# Fitting a nanobody to a mixed surface of charges and rings

How do you bind a surface where an aspartate and an arginine lie close together, flanked by aromatic rings and polar loops? A charge that attracts one of the pair can repel the other, and a side chain large enough to cover a ring may crowd its neighbors. That is the problem posed by this site on an ABC transporter ATP-binding protein from Gammaproteobacteria.

Target sequence: MKKIINHTLLMFLLFVSKSSFAADTYISGKLVDITSVQQGLLIRIEGYQVPTTCPNPHNWGWMLIPEENKTMISVALAMWTQGKTNATIYTSGTKSGFCQVEQYDPHH

Starting nanobody (VHH): QVKLEESGGGLVQAGGSLRLSCAASGSVSDILRVGWFRQAPGKEREFVADIRWSSGSAYYADSVKGRFTIYRDNYKNTVYLQMNSLKPEDTAVYYCNALLGNSLKLYWGQGTQVTVSS

Modelled complex:
Amino acid sequence: MKKIINHTLLMFLLFVSKSSFAADTYISGKLVDITSVQQGLLIRIEGYQVPTTCPNPHNWGWMLIPEENKTMISVALAMWTQGKTNATIYTSGTKSGFCQVEQYDPHH
Amino acid sequence: QVKLEESGGGLVQAGGSLRLSCAASGSVSDILRVGWFRQAPGKEREFVADIRWSSGSAYYADSVKGRFTIYRDNYKNTVYLQMNSLKPEDTAVYYCNALLGNSLKLYWGQGTQVTVSS
Repeated sequence: MKKIINHTLLMFLLFVSKSSFAADTYISGKLVDITSVQQGLLIRIEGYQVPTTCPNPHNWGWMLIPEENKTMISVALAMWTQGKTNATIYTSGTKSGFCQVEQYDPHH
Repeated sequence: QVKLEESGGGLVQAGGSLRLSCAASGSVSDILRVGWFRQAPGKEREFVADIRWSSGSAYYADSVKGRFTIYRDNYKNTVYLQMNSLKPEDTAVYYCNALLGNSLKLYWGQGTQVTVSS
């Protein structure tokens, strides 16, 4: 009569890793200022606020649309020239010391 | 590189006026914006006003609109902040800042104290 030796592995660890950050916070407002620089388009809205998760050093209110995001810059400029400056702006992280715009969503 | 030097701060009674100066030197042709910022004790530095270096177009925080005027001397590399109808809540160290368009670097002055007594 031979006994079977059982080995039980008890530990199953579930690792839940955080997803990479996407823009979880946004702000809606009216563009009141733009300026073009080598790094992209600097924009700010009336009231000089940014999304709450984005740093707004000194309450200056600048946000940067990176120069590589040419479609987003073109949409912002097209709406600006038409006076249709209300938008929802989504940000994620910083670039060149400014809040980095991830989406620019104009309101019809 | 840009160097900024503030002057014109002081003690003034509520309702009074002061003019701050920000003298810029160095690579002044690279300046995009010059701004005035202030920091009260125990508070973060906050935006007051800025000006486009090239055109003189001015922008103001809501708290100072109608009381403060930012302008540039066309013959000097100097930006002024005219502060009228001063209130005790305007008491702060005032800093000028230059934003350079080619690098997006920020250059700060050392600050000038403004004290508004009631």

All structures and outcomes here come from a prediction model, so real binding may differ. A script chooses the edits, and each step is built on and compared with the best design so far. Residues are numbered sequentially along each chain, without an antibody numbering scheme.

## Step 1: R52N

Problem: The binder's R52, in CDR2, forms a salt bridge with target D33 and a hydrogen bond to the backbone of target I34. Would skipping R52N mean missing a better binder?

Solution: No, predicted binding declines. N52 makes no steady contact, probably because asparagine lacks arginine's reach and charge.

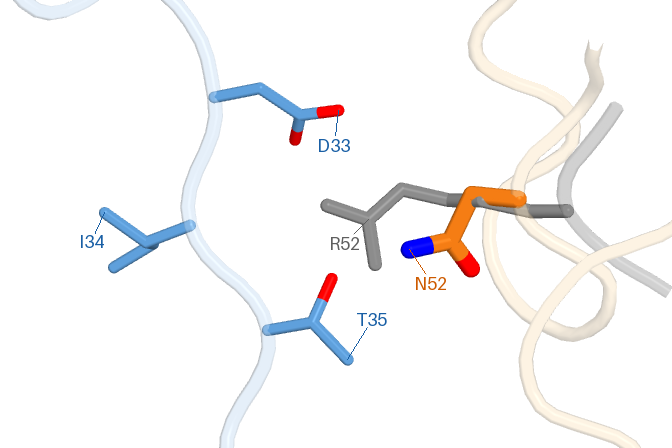
R52N near target D33, I34 and T35, with the old side chain in gray, the new one in orange and target residues in blue. Here and below, any dashes link polar atoms that lie close in one sampled model; the description keeps to bonds found in a majority of the models.

## Step 2: L104F

Problem: In CDR3, L104 rests against target V37, Q39 and F98. Which way does affinity move with L104F?

Solution: Sharply downward, in the prediction. The model finds no reliable placement for the nanobody, so there are no new contacts to inspect. A rigid ring may be too bulky here.

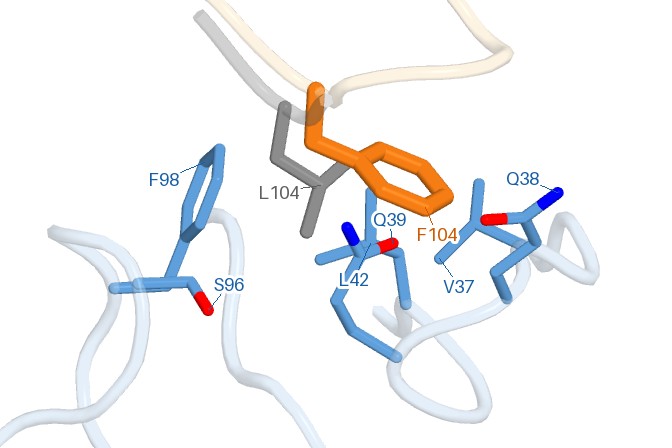
L104F laid onto the earlier pose, near target V37, Q39 and F98.

## Step 3: L104Y

Problem: L104Y gives the same spot, beside target V37, Q39 and F98, a ring with a hydroxyl. Does it compromise binding?

Solution: Yes, modelled binding suffers badly, and the complex is again uncertain. The similar results for two aromatics suggest a problem of size or shape.

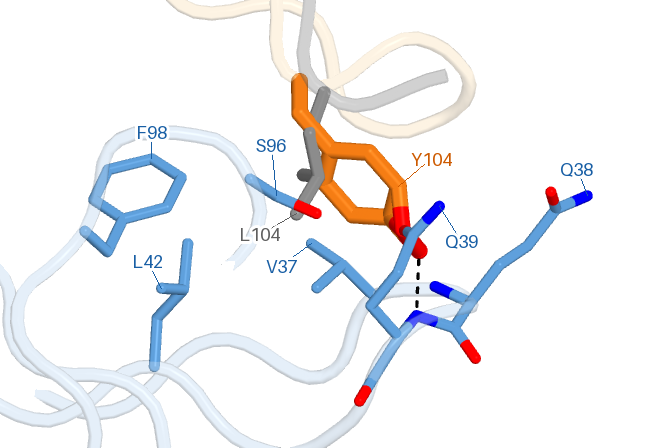
L104Y beside target V37, Q39 and F98.

## Step 4: L32E/D50N/L106M

Problem: The binder's L32 grazes target T35 and V37. Its D50 pairs with target R44 and hydrogen-bonds to target W60, which its L106 also touches. Would dropping L32E/D50N/L106M cost us a better binder?

Solution: No, expected binding is far weaker, with no dependable pose. Neutralizing D50 would remove a salt bridge, a plausible cause, but the three edits cannot be separated.

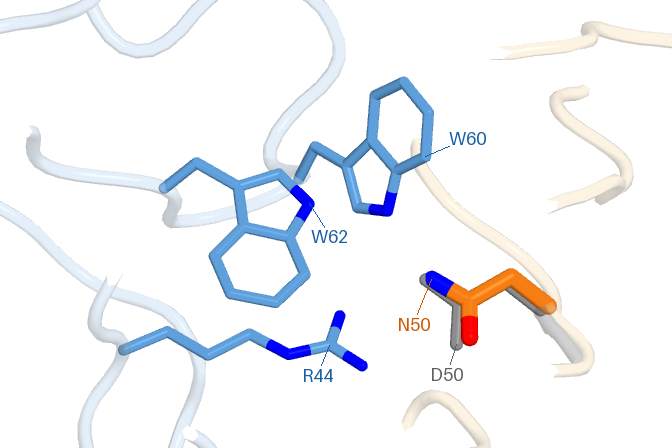
D50N laid onto the earlier pose, near target R44, W60 and W62.

## Step 5: L32F/N97E/L104Y

Problem: On the binder, L32 brushes target T35 and V37, N97 lies against target W60, and L104 meets target V37, Q39 and F98. Where does L32F/N97E/L104Y take affinity?

Solution: Far down, by prediction, and no convincing complex emerges. L104Y is damaging enough alone, so we learn little about its companions.

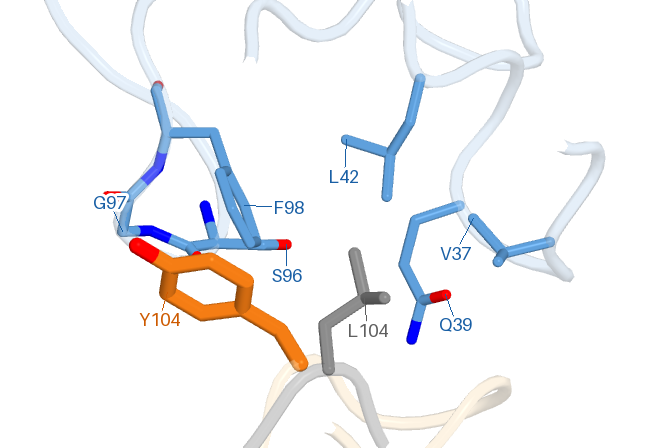
L104Y laid onto the earlier pose, near target V37, Q39 and F98.

## Step 6: Y59N

Problem: The ring of Y59, in CDR2, leans on target D33 and R44. Is binding compromised by Y59N?

Solution: Yes, computed binding weakens. The asparagine only skims target D33, R44 and Y48, and binder Y60 loses its backbone hydrogen bond to Y48. Binder R33 picks up target W60, apparently too little to replace the ring's packing.

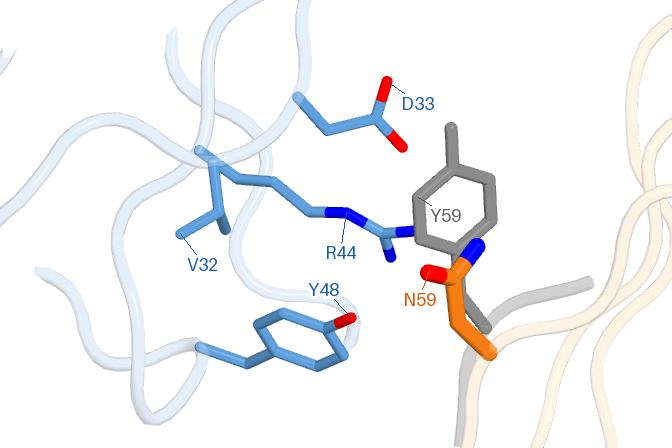
Y59N among target D33, R44 and Y48.

## Step 7: Y59R/L104Y/L106M

Problem: Binder Y59 covers target D33 and R44, binder L104 touches target V37, Q39 and F98, and binder L106 meets target W60. Would we miss a better binder by discarding Y59R/L104Y/L106M?

Solution: No, predicted binding falls steeply and the model cannot settle on a pose. Once more, L104Y alone could account for it.

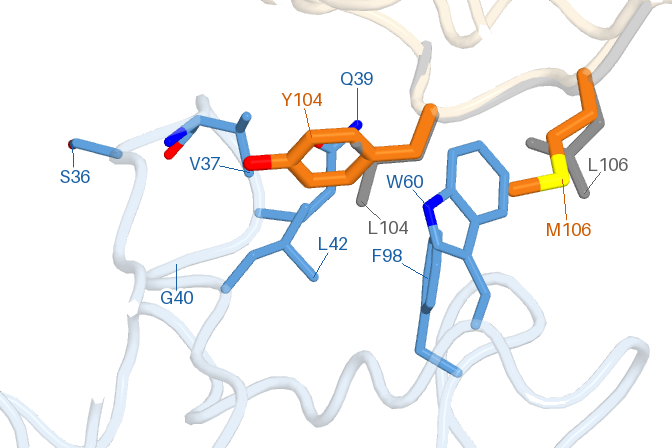
L104Y/L106M laid onto the earlier pose, near target V37, Q39, W60 and F98.

## Step 8: L32V

Problem: L32, in CDR1, makes only glancing contact with target T35 and V37. In which direction does L32V shift affinity?

Solution: Upward, the model predicts, and the edit is carried forward. The valine packs against target T35, while binder R33 gains hydrogen bonds to T35 and the target's I34 backbone. Binder G101 adds a backbone hydrogen bond with target Q38, though binder L99 leaves target F98. The shorter side chain may let the loop sit closer.

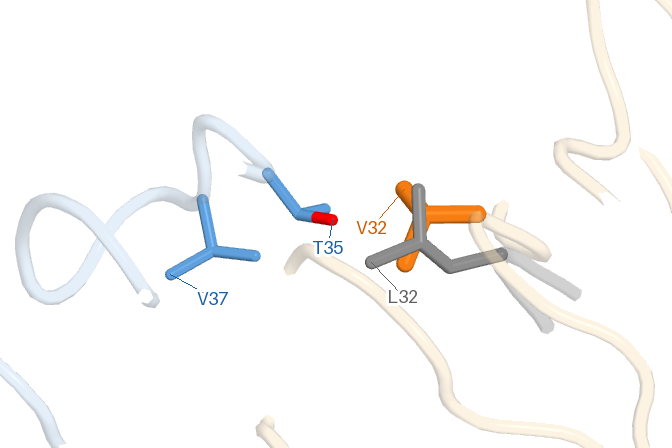
L32V next to target T35 and V37.

## Step 9: R33Y/G101Q/L106I

Problem: Binder R33 has a salt bridge to target D33 and also contacts target I34, T35 and W62. In CDR3, G101 bonds to the backbone of target Q38, and L106 touches target W60. Does R33Y/G101Q/L106I hurt binding?

Solution: Yes, severely in the model. On the binder, Q101 keeps the backbone bond and I106 touches target H58, W60 and F98. The tyrosine hydrogen-bonds to target D33 but cannot form a salt bridge. Lost charge is a reasonable suspect, though this step does not isolate it.

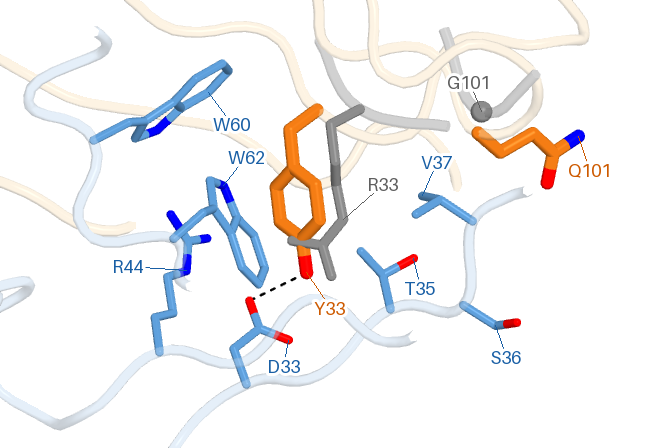
R33Y/G101Q with target D33, T35, W60 and W62.

## Step 10: R33A/R52N/G101S

Problem: The binder's R33 and R52 both form salt bridges with target D33, while its G101 bonds to target Q38. Would passing over R33A/R52N/G101S forfeit a better binder?

Solution: No, computed binding is much poorer. The serine preserves the backbone bond, and the asparagine this time hydrogen-bonds to target D33 and I34, but the alanine hardly reaches target W60 and W62. Neutral contacts seem a poor substitute for the salt bridges.

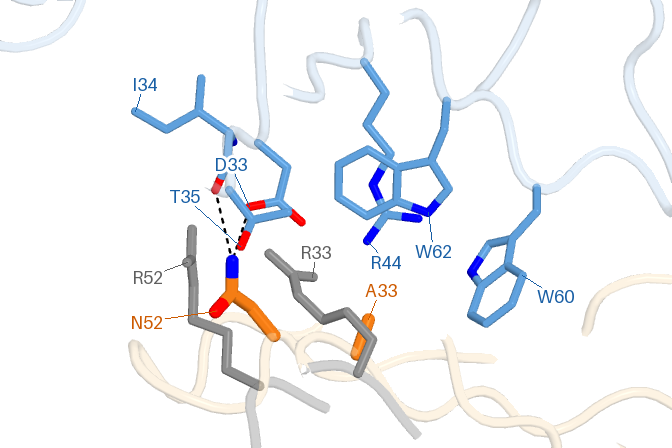
R33A/R52N around target D33, I34, W60 and W62.

## Step 11: L104A

Problem: Binder L104 now sits against target V37, Q39, S96 and F98. Which way does L104A push affinity?

Solution: Neither way: predicted affinity stays about the same, and the edit is not adopted. The alanine packs only against target V37. Binder S103 gains a backbone hydrogen bond to target Q39, while binder N102 stops packing against target Q38. Leucine's bulk appears dispensable.

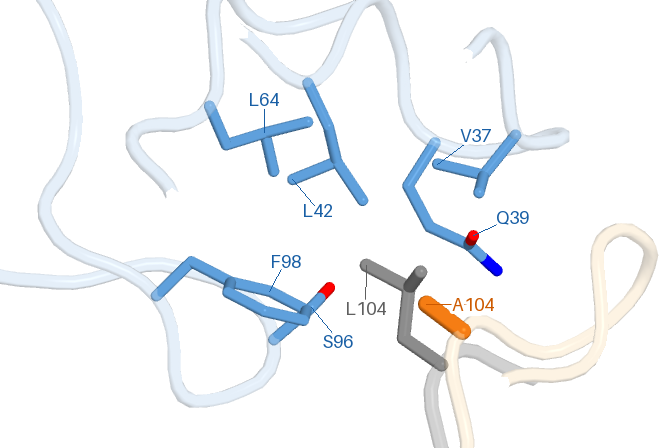
L104A facing target V37, Q39, S96 and F98.

## Step 12: R33L

Problem: Binder R33 pairs with target D33, hydrogen-bonds to target I34 and T35, and rests on target W62, but it also lies near the target's positive R44. Does R33L compromise binding?

Solution: Yes, binding is expected to weaken. Leucine retains only the W62 contact, and the binder's V32 loses target T35. Arginine's polar bonds seem to outweigh any repulsion from R44.

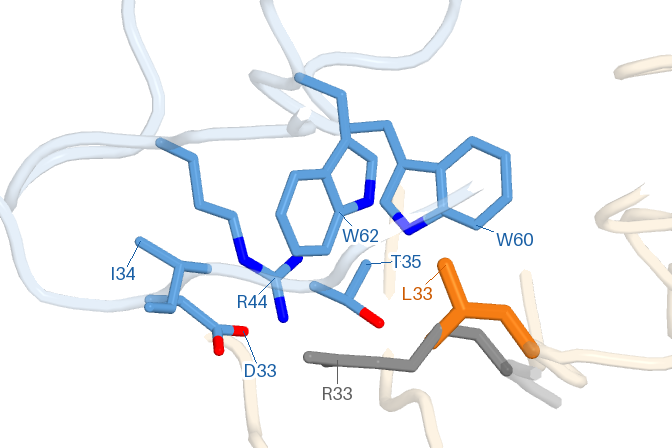
R33L near target D33, T35, R44 and W62.

## Step 13: S57R/N97V/L104A

Problem: Binder S57 has no steady partner, binder N97 touches target W60, and binder L104 meets target V37, Q39, S96 and F98. Would leaving out S57R/N97V/L104A mean missing a better binder?

Solution: Yes, it is predicted to bind better, and all three edits join the best design so far. The arginine finds no steady partner either, the valine rests on target W60, and the alanine touches target Q39 and bonds to it through its backbone. Binder Y60 loses its bond to target Y48.

Since L104A alone changes little, the gain probably involves the other edits or the combination. Nonpolar valine may suit the tryptophan better, but the contacts do not settle it.

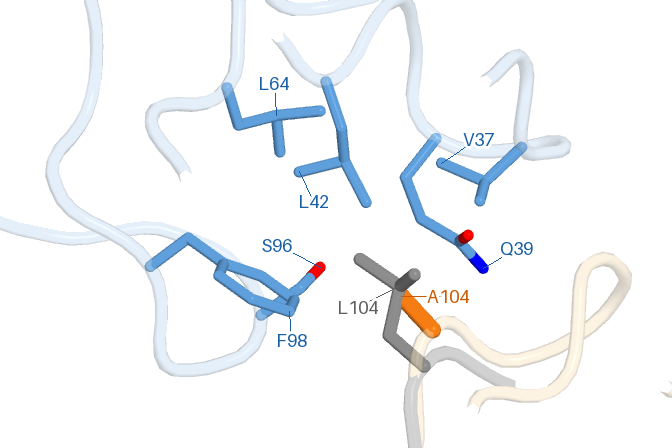
L104A alongside target V37, Q39 and F98.

## Step 14: D50E/Y59Q/A104N

Problem: In CDR2, D50 engages target R44 and W60, and Y59 packs against and hydrogen-bonds to target D33. Binder A104 contacts target Q39. Where does affinity go with D50E/Y59Q/A104N?

Solution: Downward, as modelled. The glutamate keeps the salt bridge, both it and the glutamine bond to target Y48, and the asparagine touches target Q39 and S96. However, binder V32 and R33 lose packing and hydrogen bonds around target I34 and T35, so together the edits may shift CDR1.

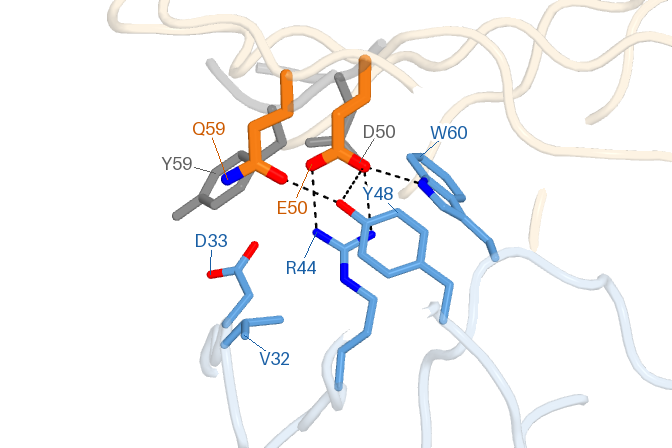
D50E/Y59Q with target D33, R44, Y48 and W60.

## Step 15: D50A/Y59R/S103T

Problem: The binder's D50 pairs with target R44 and bonds to target W60, its Y59 lies on target D33, and its S103 grazes target Q39. Does D50A/Y59R/S103T undermine binding?

Solution: Yes, the predicted loss is large, leaving no trustworthy pose. Removing a negative charge and adding a positive one near target R44 could be responsible, though no single edit can be blamed.

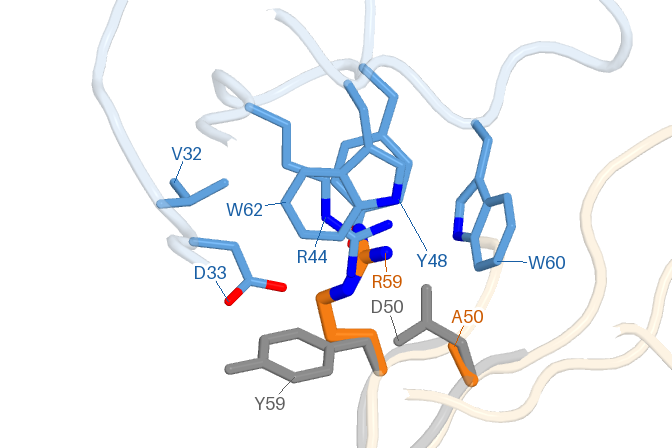
D50A/Y59R laid onto the earlier pose, near target D33, R44, Y48 and W60.

## Step 16: L106I

Problem: L106, in CDR3, rests against target W60. Would cutting L106I from the panel lose us a better binder?

Solution: Yes, computed binding improves, so the edit stays. Isoleucine packs against target H58 and F98 instead. Framework residues F37 and R45 gain contacts with target N59, and binder D50 bonds to target Y48, although CDR1 lets go of target T35. Branching closer to the backbone may seat the nanobody better against these target loops. The same edit was present in step 9, where its companions may have masked a benefit.

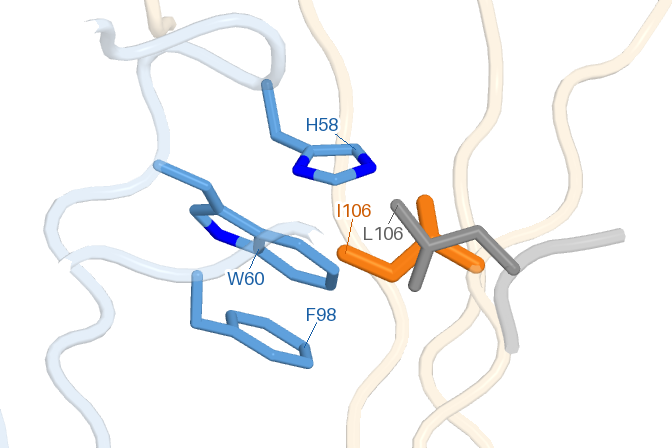
L106I among target H58, W60 and F98.

## Step 17: R33L

Problem: Binder R33 now rests on target W60 and W62 while still bonding to target D33 and the I34 backbone. In this setting, which way does R33L move affinity?

Solution: Steeply downward, according to the model. Leucine touches both tryptophans but gives up the polar bonds, and binder N102 loses its hold on target Q38. As in step 12, packing alone appears unable to replace arginine.

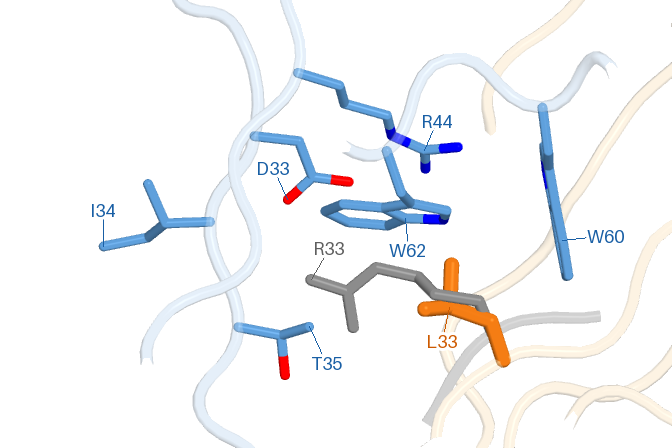
R33L beside target D33, I34, W60 and W62.

## What this target wants

The best design overall comes from step 16 and carries L32V/S57R/N97V/L104A/L106I. It is predicted to bind far better than the starting nanobody, with a confidently modelled interface.

Final sequence: QVKLEESGGGLVQAGGSLRLSCAASGSVSDIVRVGWFRQAPGKEREFVADIRWSSGRAYYADSVKGRFTIYRDNYKNTVYLQMNSLKPEDTAVYYCVALLGNSAKIYWGQGTQVTVSS

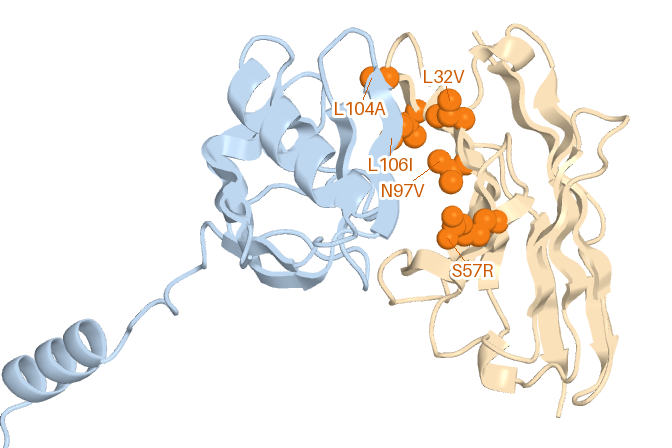
The final complex, with the target in pale blue, the binder in pale orange and side chains that differ from the start as orange spheres.

The predictions favor a binder that answers both charges: arginines at 33 and 52 for target D33, and an acidic residue at 50 for target R44. The case for the arginines rests on single edits, while D50 is only ever changed in combination.

Around those charges, they favor aromatic and compact nonpolar side chains. Binder F37, F47, V97 and L99 surround target W60, binder Y59 lies against target Y48, and binder I106 reaches target H58 and F98. At the target's Q38 and Q39, CDR3 supplies backbone hydrogen bonds. Valine is preferred to leucine at binder position 32, and alanine is enough at 104.

What the predictions advise against in the binder is an aromatic ring at 104, trading the tyrosine at 59 for a small polar side chain, and neutralizing either arginine that holds target D33.